Nanobody substitutions at the surface of a DUF3024 domain

The site on this target, a DUF3024 domain-containing protein from Actinomycetes, posed a mixed chemical problem. Aromatic and methionine side chains lay among histidines, arginines and aspartates, so a binder had to cover greasy surface while accommodating the polar groups beside it. Structures and binding outcomes were all estimated by computation, and none was measured.

Target sequence: MKLANHEDIVQAIHDCREVVVEWRSQDDGGTIQRRRCAPMDYALSRRFHDQAPRYHFFDFESDSGWNHPLSLLSSQIERVEVLESTFDPAMFVTWDTRRSPWVLPRSTWGDHN

Starting nanobody (VHH) sequence: QVKLQESGGGLVQPGGSLRLSCASSVPISTILPMGWYRQAPGKQRELVAGINVHDVTIYADSVKGRFTISRDDAKNTVFLQMNSLTTEDTAVYYCNAHKMEYVEEDEYWGQGTQVTVSS

Predicted starting complex, target first:
Amino acid sequence: MKLANHEDIVQAIHDCREVVVEWRSQDDGGTIQRRRCAPMDYALSRRFHDQAPRYHFFDFESDSGWNHPLSLLSSQIERVEVLESTFDPAMFVTWDTRRSPWVLPRSTWGDHN
Amino acid sequence: QVKLQESGGGLVQPGGSLRLSCASSVPISTILPMGWYRQAPGKQRELVAGINVHDVTIYADSVKGRFTISRDDAKNTVFLQMNSLTTEDTAVYYCNAHKMEYVEEDEYWGQGTQVTVSS
């Protein structure tokens, strides 16, 4: 199910706006986690075959020692807040974006204008 | 299809040095962050050193100041320089890499290279 501000997240992808993601982590006993991220897509998982789309983010604040993808069901998400700050997709997109099966549009990521 | 091949392990006396290499079948700029892990008998695999696409490095406390991770993009290789070795550094050392082609990340491991520090 889409978040109430789904369209703001779609626009943030196009505009390369950072977001703050707050979610309930099952691994941490249901504690609220909060991370600064780049929004990437709203799509089915390649790992889980439950037919449930996830919001995919690139997490700039991962505790594992460096930046990693973060993929969440909408039911796990408490809130996504779009920030004024921007990100550069080239910081983490190291492949040809035209070959990716992007669900949400992002004509600006290839150019990085 | 990412293949990682470690080399440079062996037997060395305490206080000695070794340089490990991890050769990649693809440009390493596409599979960062990369790192080195080690596993001693009876212990869990632990992070030793890592390097990301911006050359930010991290090290385990036990190796800080003695080990240095580096990369050579022209050779598709990541290195671990290990100095002032002790018997506590004896382990199989594994190269690790990450590839993100879309919104999810795949992890790759080499087969490992044995480092033995013994008199």
């Amino acid at each position: 199910m889409k978040l109430a501000n789904h369209e703001d997240i779609v626009q943030a992808i196009h505009d390369c706006r950072e977001v703050v993601v707050e979610w309930r982590s099952q691994d941490d006993g249901g504690t609220i986690q909060r991370r600064r991220c780049a929004p990437m897509d709203y799509a089915l998982s390649r790992r889980f075959h439950d037919q449930a789309p996830r919001y995919h983010f690139f997490d700039f604040e991962s505790d594992s020692g460096w930046n990693h993808p973060l993929s969440l069901l909408s039911s796990q998400i408490e809130r996504v807040e779009v920030l004024e700050s921007t990100f550069d997709p080239a910081m983490f997109v190291t492949w040809d974006t035209r070959r990716s099966p992007w669900v949400l549009p992002r004509s600006t990521w290839g150019d990085h204008n | 299809q990412v293949k990682l091949q470690e080399s440079g392990g062996g037997l060395v006396q305490p206080g000695g040095s070794l340089r490990l290499s991890c050769a990649s079948s693809v440009p390493i700029s596409t599979i960062l962050p990369m790192g080195w892990y080690r596993q001693a008998p009876g212990k869990q695999r632990e992070l030793v050193a890592g390097i990301n696409v911006h050359d930010v490095t991290i090290y385990a406390d036990s190796v800080k100041g003695r080990f240095t991770i580096s990369r050579d993009d022209a050779k598709n290789t990541v290195f671990l320089q290990m100095n002032s070795l002790t018997t506590e550094d004896t382990a199989v050392y594994y190269c690790n890499a990450h590839k993100m082609e879309y919104v999810e990340e795949d992890e790759y491991w080499g087969q490992g290279t044995q480092v033995t520090v013994s008199s």

Residues are numbered sequentially along each chain, not by an antibody scheme. The binder's CDR3 made most of the starting contacts, with Met100 through Glu105 lying across strand and loop residues of the target. Pro33 in CDR1 and Ile58 in CDR2 met target Trp66, and His54 in CDR2 met target Met91. Each variant was built on the working design, the best up to that point, and compared with it. All substitutions were in the binder.

Next to the working design, the Glu104Lys+Glu105Ile variant was predicted to bind worse. These CDR3 glutamates had hydrogen-bonded to the target, Glu104 to Ser45 and the Arg46 backbone, and Glu105 to His68. The variant could not be placed reliably, so its contacts were unknown. Removing acids and adding a positive charge beside target Arg46 and Arg47 was a plausible cause.

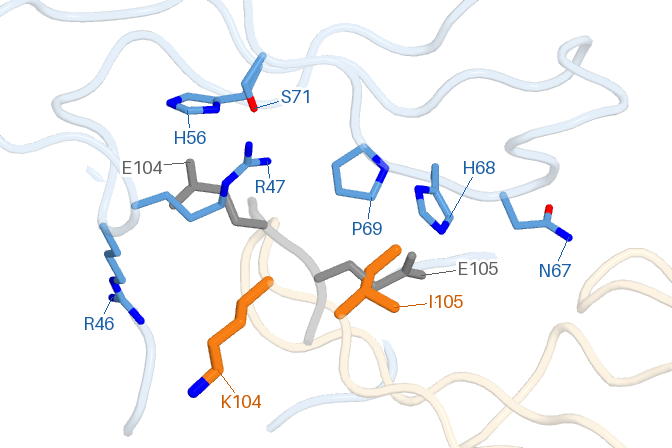
Glu104Lys+Glu105Ile near target Arg46, Arg47, His56 and His68, with old side chains gray, new ones orange and target residues blue. In every panel, a dashed line is a polar contact in that particular model; the description keeps to bonds found in a majority of the models.

The computed outcome of Glu101Trp+Glu104Tyr was a loss, again without a dependable binding geometry. In CDR3, Glu101 had bonded through its backbone to target Trp95 and Ser100. Tyrosine could hardly copy the carboxylate of Glu104, though the bulky tryptophan may also have contributed.

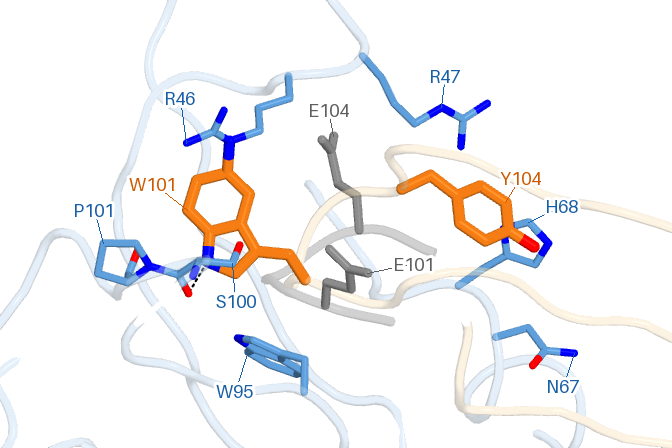
Glu101Trp+Glu104Tyr with target Arg46, Arg47, Trp95 and Ser100.

Carrying Glu101Arg+Glu104Tyr, the modelled complex appeared less stable, and its arrangement was uncertain. Glu104, which had rested against target Arg47 and His56, had now been replaced in every variant. That suggested the site needed it, but the added positive charge at 101 could not be excluded.

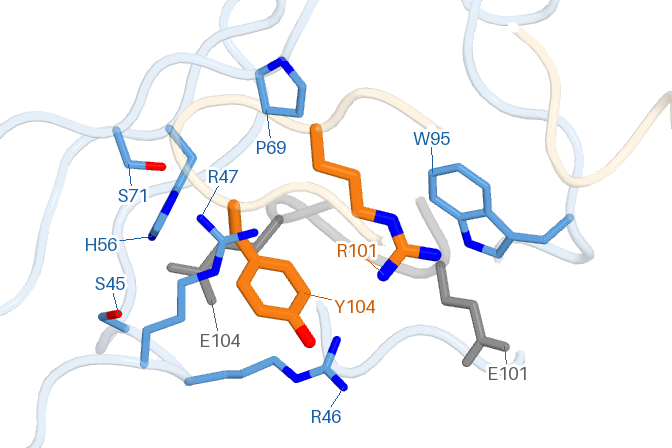
Glu101Arg+Glu104Tyr, laid onto the earlier design's pose, with target Ser45, Arg46, Arg47 and Trp95.

In the presence of Tyr102Phe+Glu105Asp, predicted binding appeared diminished. Tyr102 in CDR3 had leaned on target Trp102 and hydrogen-bonded to target Asp41 and the Pro101 backbone. Phenylalanine lacks the hydroxyl for such bonds, while aspartate keeps the charge at 105 with less reach. No trustworthy model emerged to separate the effects.

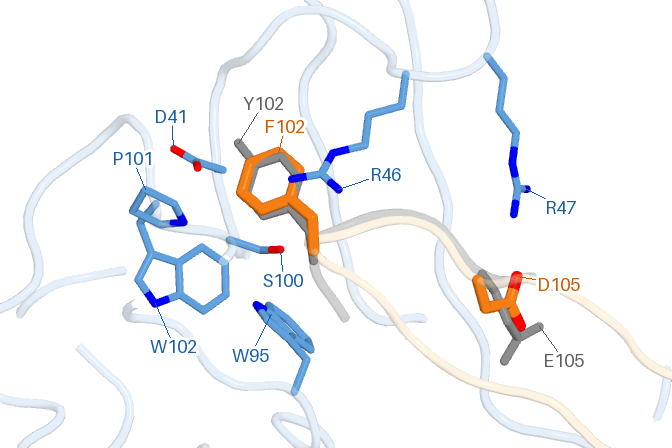
Tyr102Phe+Glu105Asp with target Asp41, Arg47, Pro101 and Trp102.

With Gly50Asp+Ile58Val, the binder was expected to bind less avidly, and it found no convincing placement. In CDR2, Gly50 had grazed target Trp66, and Ile58 had covered Gly65 and Trp66. A carboxylate crowded against the indole, or thinner cover from valine, might have been responsible. The starting sequence remained the working design.

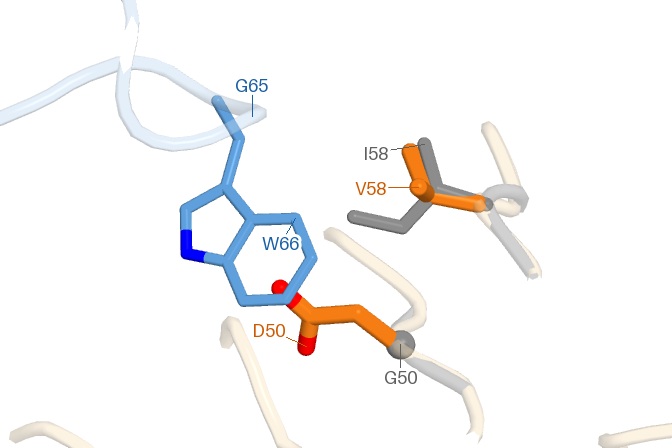
Gly50Asp+Ile58Val, laid onto the earlier design's pose, with target Gly65 and Trp66.

The Pro33Thr+Met34Gly variant, altered in CDR1, was predicted to bind better than the working design. Thr33 kept proline's contact with target Trp66, while Gly34 gave up methionine's faint one. The gains came elsewhere: the binder's Thr30 backbone bonded to target Thr94, Leu32 settled against target Phe58, and Glu105 pressed closer to target His68. Either substitution could have loosened the loop enough to reseat it. Both were carried forward.

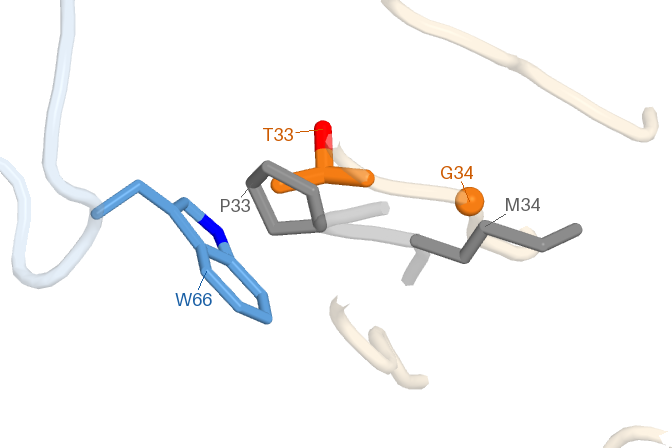
Pro33Thr+Met34Gly beside target Trp66.

For Ile58Arg+Met100Ile, the computed outcome was essentially no change, and the working design stood. Arg58 lay against target Trp66 as isoleucine had. In CDR3, Ile100 kept methionine's contacts with target Pro69 and Trp95 and traded Met40 for Phe58. This hydrophobic patch apparently accepted either nonpolar shape.

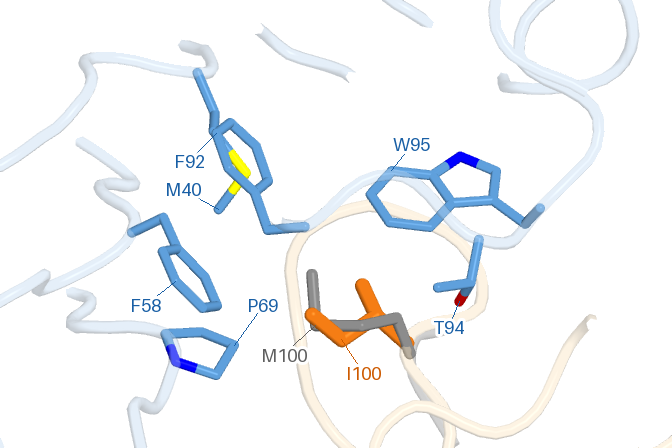
Met100Ile among target Met40, Phe58, Pro69 and Trp95.

Carrying Thr33Tyr+Glu105Arg, the modelled complex appeared about as stable as before, so neither substitution was kept. Tyr33 reached beyond target Trp66 to His68. Arg105 retained the backbone bond to target Arg47 and the contacts with His68 and Pro69, but lost the His68 hydrogen bond and brought like charges together at Arg47. The ring's added contact may have offset that cost.

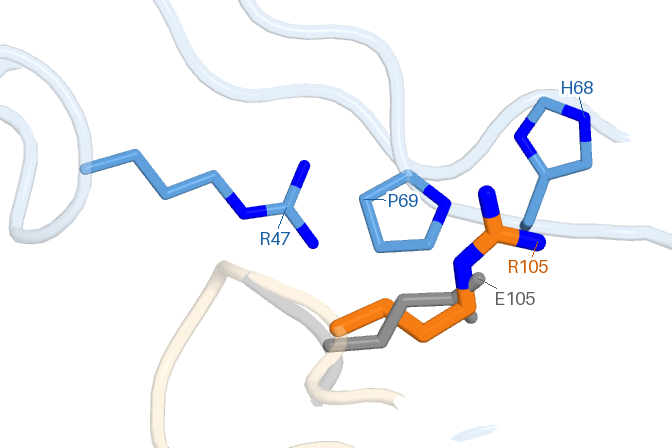
Glu105Arg with target Arg47, His68 and Pro69.

In the presence of His54Asn+Ile58Arg, predicted binding appeared unaffected. His54 had rested on target Met91 and bonded to its backbone, whereas Asn54 only brushed Met91 and Asn67. Arg58 stayed on target Trp66 and this time formed a salt bridge with Asp63, perhaps compensating. The working design was unchanged.

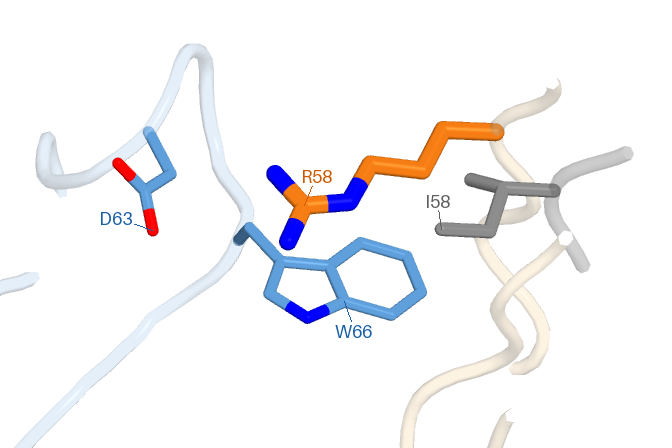
Ile58Arg with target Asp63 and Trp66.

With Gly50Ile+Glu101Arg, the binder was expected to bind much as before, and the pair was set aside. Ile50 made real contact with target Trp66, and binder Leu32 gained target Phe92. Glu101 had only skimmed target Arg46 in the working design, and Arg101 lay against it despite their like charges. This tolerance pointed to Glu104Tyr as the likelier cause of the earlier loss, although the background differed.

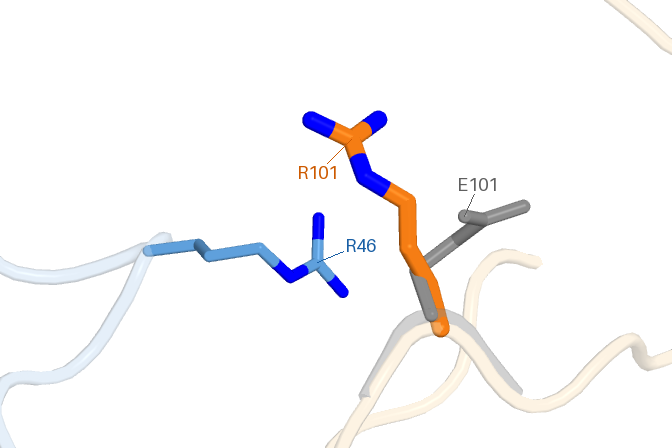
Glu101Arg beside target Arg46.

Against the working design, the Leu32Ile+His54Tyr variant was predicted to bind worse. Tyr54 stayed on target Met91 and bonded to the backbones of Ala90 and Met91. Ile32, however, exchanged leucine's firm contact with target Phe58 for several glancing ones, and the bonds from binder Thr30 to Thr94 and Glu105 to His68 disappeared. Branching nearer the backbone may have unseated CDR1, though tyrosine's bulk could also have shifted the fit.

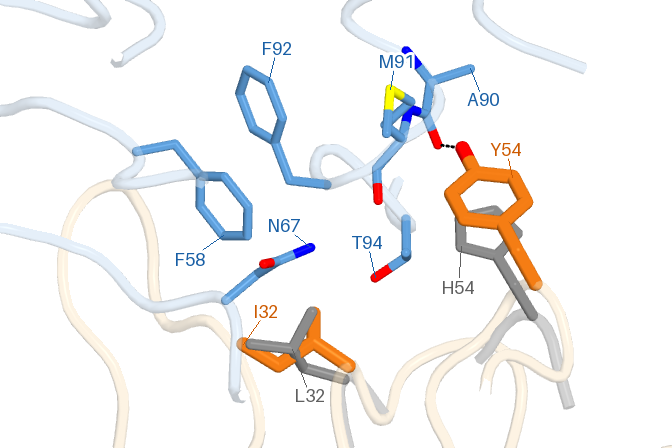
Leu32Ile+His54Tyr with target Phe58, Ala90, Met91 and Thr94.

The computed outcome of His98Tyr+Glu105Asp, both in CDR3, was an improvement. His98 had made no consistent contact, while Tyr98 lay against target His68. Asp105 kept the hydrogen bonds to Arg47 and His68 and added a salt bridge with Arg47, which its shorter side chain seemed well placed to make. Binder His54 gained a bond to the target Ala90 backbone, and Thr30 lost its bond to Thr94. The pair entered the working design with the credit undivided, and cast suspicion on Tyr102Phe for the earlier loss involving Asp105.

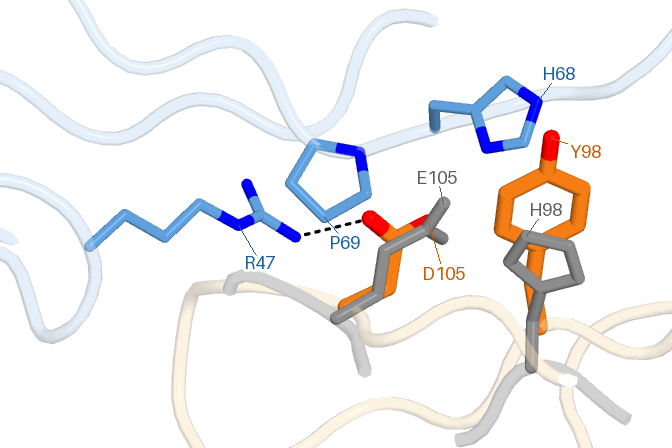
His98Tyr+Glu105Asp with target Arg47, His68 and Pro69.

Carrying Thr30Asn+Glu104Asn, the modelled complex appeared far less stable. In CDR1, Asn30 grazed target Thr94 just as threonine had. Glu104 had by now added a salt bridge with target Arg46 to its hydrogen bonds and its contact with His56. Asn104, shorter and neutral, lost all of these and merely rested on Arg47. Binder Glu101 and Tyr102 also shed contacts, suggesting that Glu104 held this stretch of loop in place.

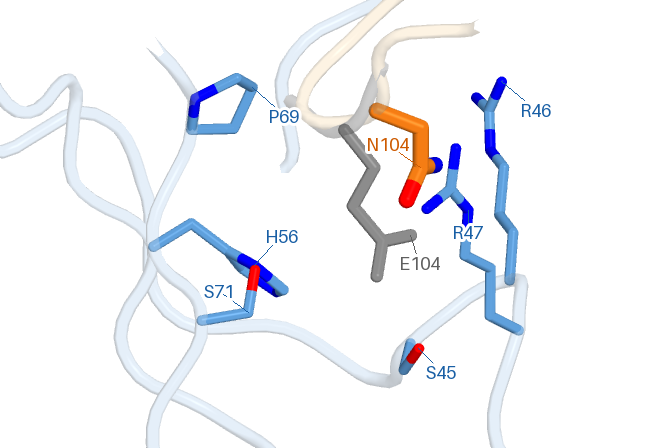
Glu104Asn with target Ser45, Arg46, Arg47 and His56.

In the presence of Val53Lys+Tyr98Arg, predicted binding appeared diminished. In CDR2, Lys53 kept valine's contact with target Thr94 and bonded to the Ala90 backbone, while binder His54 lost its own bond there. Arg98 found no lasting partner, and Asp105 lost its hydrogen bond to target His68. The tyrosine ring had probably helped to hold that histidine, though Lys53 may have shared the blame.

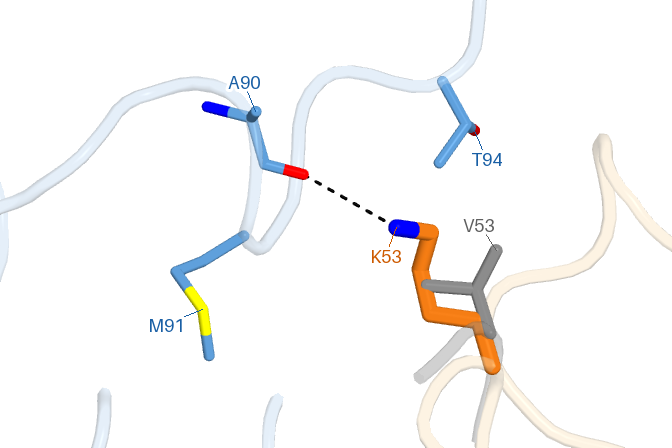
Val53Lys with target Ala90, Met91 and Thr94.

With Gly34Met+Val53Phe, the binder was expected to bind more avidly. Valine had met only target Thr94, whereas Phe53 spread across Met91, Phe92 and Thr94, a largely nonpolar surface suited to a ring. The restored Met34 only brushed target Trp66, and binder Tyr102 lost its bond to the target Pro101 backbone. The contacts pointed to Phe53 as the main source of the gain, though it was never tried alone. This variant became the working design.

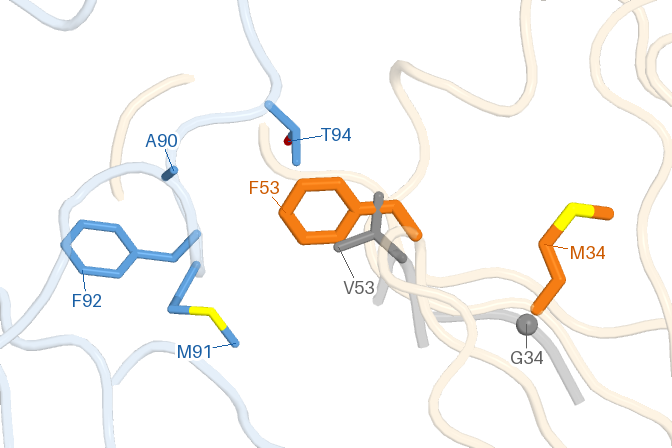
Gly34Met+Val53Phe with target Ala90, Met91, Phe92 and Thr94.

Next to the working design, the Thr30Phe+Asp105Pro variant was predicted to bind far worse. Phe30 bonded to target Thr94 only through its backbone. Pro105 kept a backbone bond to target Arg47 but gave up the salt bridge and the His68 hydrogen bond, and binder Glu101 moved from target Arg46 toward Trp95 and Ser100. Since arginine had been tolerated at 105, proline's constraint on the loop may have mattered beyond the lost charge.

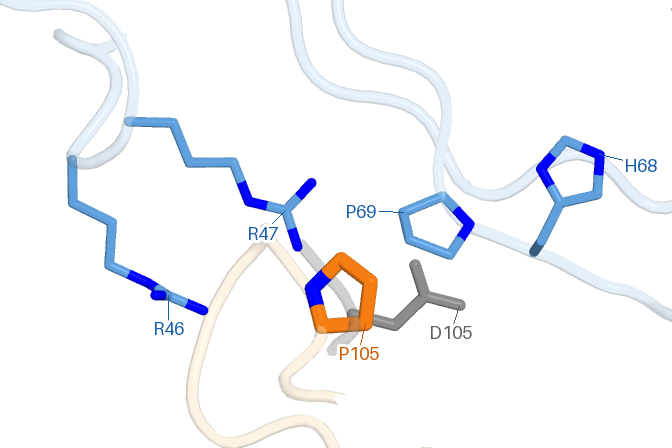
Asp105Pro with target Arg46, Arg47, His68 and Pro69.

The computed outcome of Ile58Asp+Glu104Asn was a loss. Asp58 remained against target Trp66, while Asn104 again surrendered the contacts with Ser45, Arg46 and His56 for one with Arg47. Once more, binder Glu101 left target Arg46 and Tyr102 left Ala43. The repeated pattern with a different partner substitution strengthened the case for Glu104.

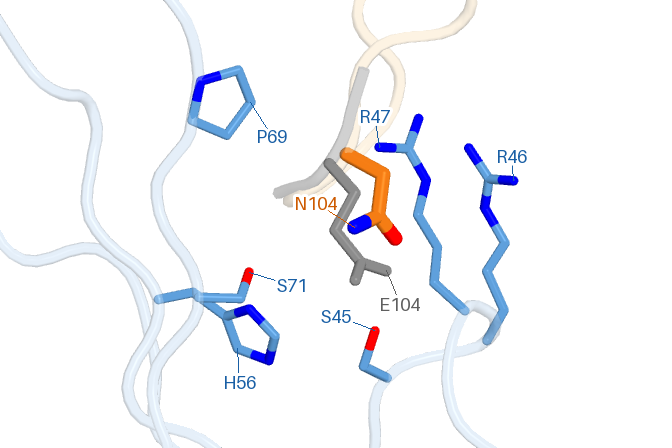
Glu104Asn with target Ser45, Arg46, Arg47 and His56.

Carrying His54Asn+Asp105Glu, the modelled complex appeared far less stable. Asn54 bonded to the target Met91 backbone instead of Ala90 and no longer covered Met91. Glu105 kept its hydrogen bonds but lost the Arg47 salt bridge. Both residues had occurred together in an earlier, neutral variant, so the fit may have come to depend on His54 or Asp105. The contacts did not fully explain the size of the drop.

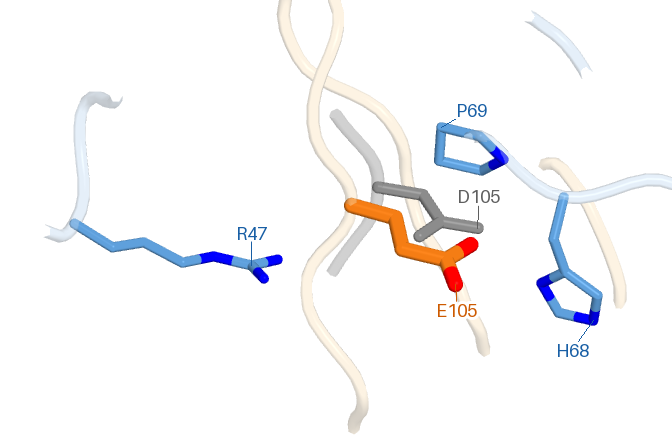
Asp105Glu with target Arg47, His68 and Pro69.

The best design overall was the one reached with Gly34Met+Val53Phe. It differed from the start by Pro33Thr+Val53Phe+His98Tyr+Glu105Asp, had a confidently modelled interface, and was predicted to bind far better.

Final nanobody sequence: QVKLQESGGGLVQPGGSLRLSCASSVPISTILTMGWYRQAPGKQRELVAGINFHDVTIYADSVKGRFTISRDDAKNTVFLQMNSLTTEDTAVYYCNAYKMEYVEDDEYWGQGTQVTVSS

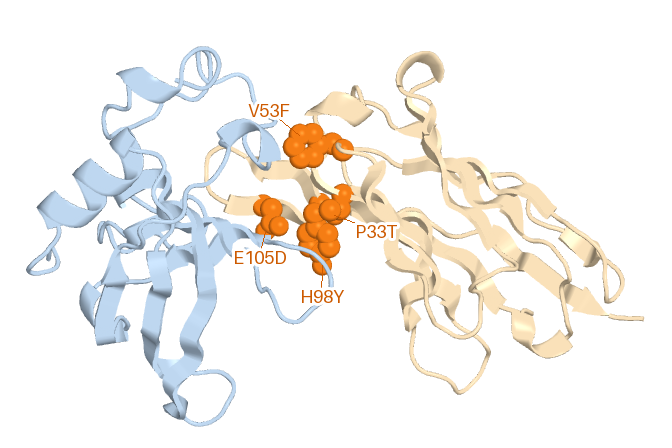
The whole final complex, with the target pale blue, the binder pale orange and side chains that differ from the start as orange spheres.

The predictions favored an acidic CDR3 facing the target's arginines. Glu104 bridged to Arg46 and bonded to Ser45, Asp105 bridged to Arg47 and bonded to His68, and Asp106 also paired with Arg46. Beside them, the models favored Tyr102 bonding to target Asp41, Tyr98 against His68, and nonpolar side chains at 100 and 103 over the patch formed by target Met40, Pro69, Trp95 and Trp102. From the other loops, they favored Leu32 on target Phe58, an aromatic ring at 53 over Met91 and Phe92, and His54 beside Ala90 and Met91. Positions 33 and 58 covered target Trp66 and, like 101, accepted some variety.

Because substitutions came in pairs, the cautions were inferences. The firmest was to avoid replacing Glu104, since every variant that did so lost predicted binding. The predictions also argued against proline at 105 or a return to glutamate there, and more tentatively against removing the Tyr102 hydroxyl, placing arginine at 98, isoleucine at 32 or aspartate at 50.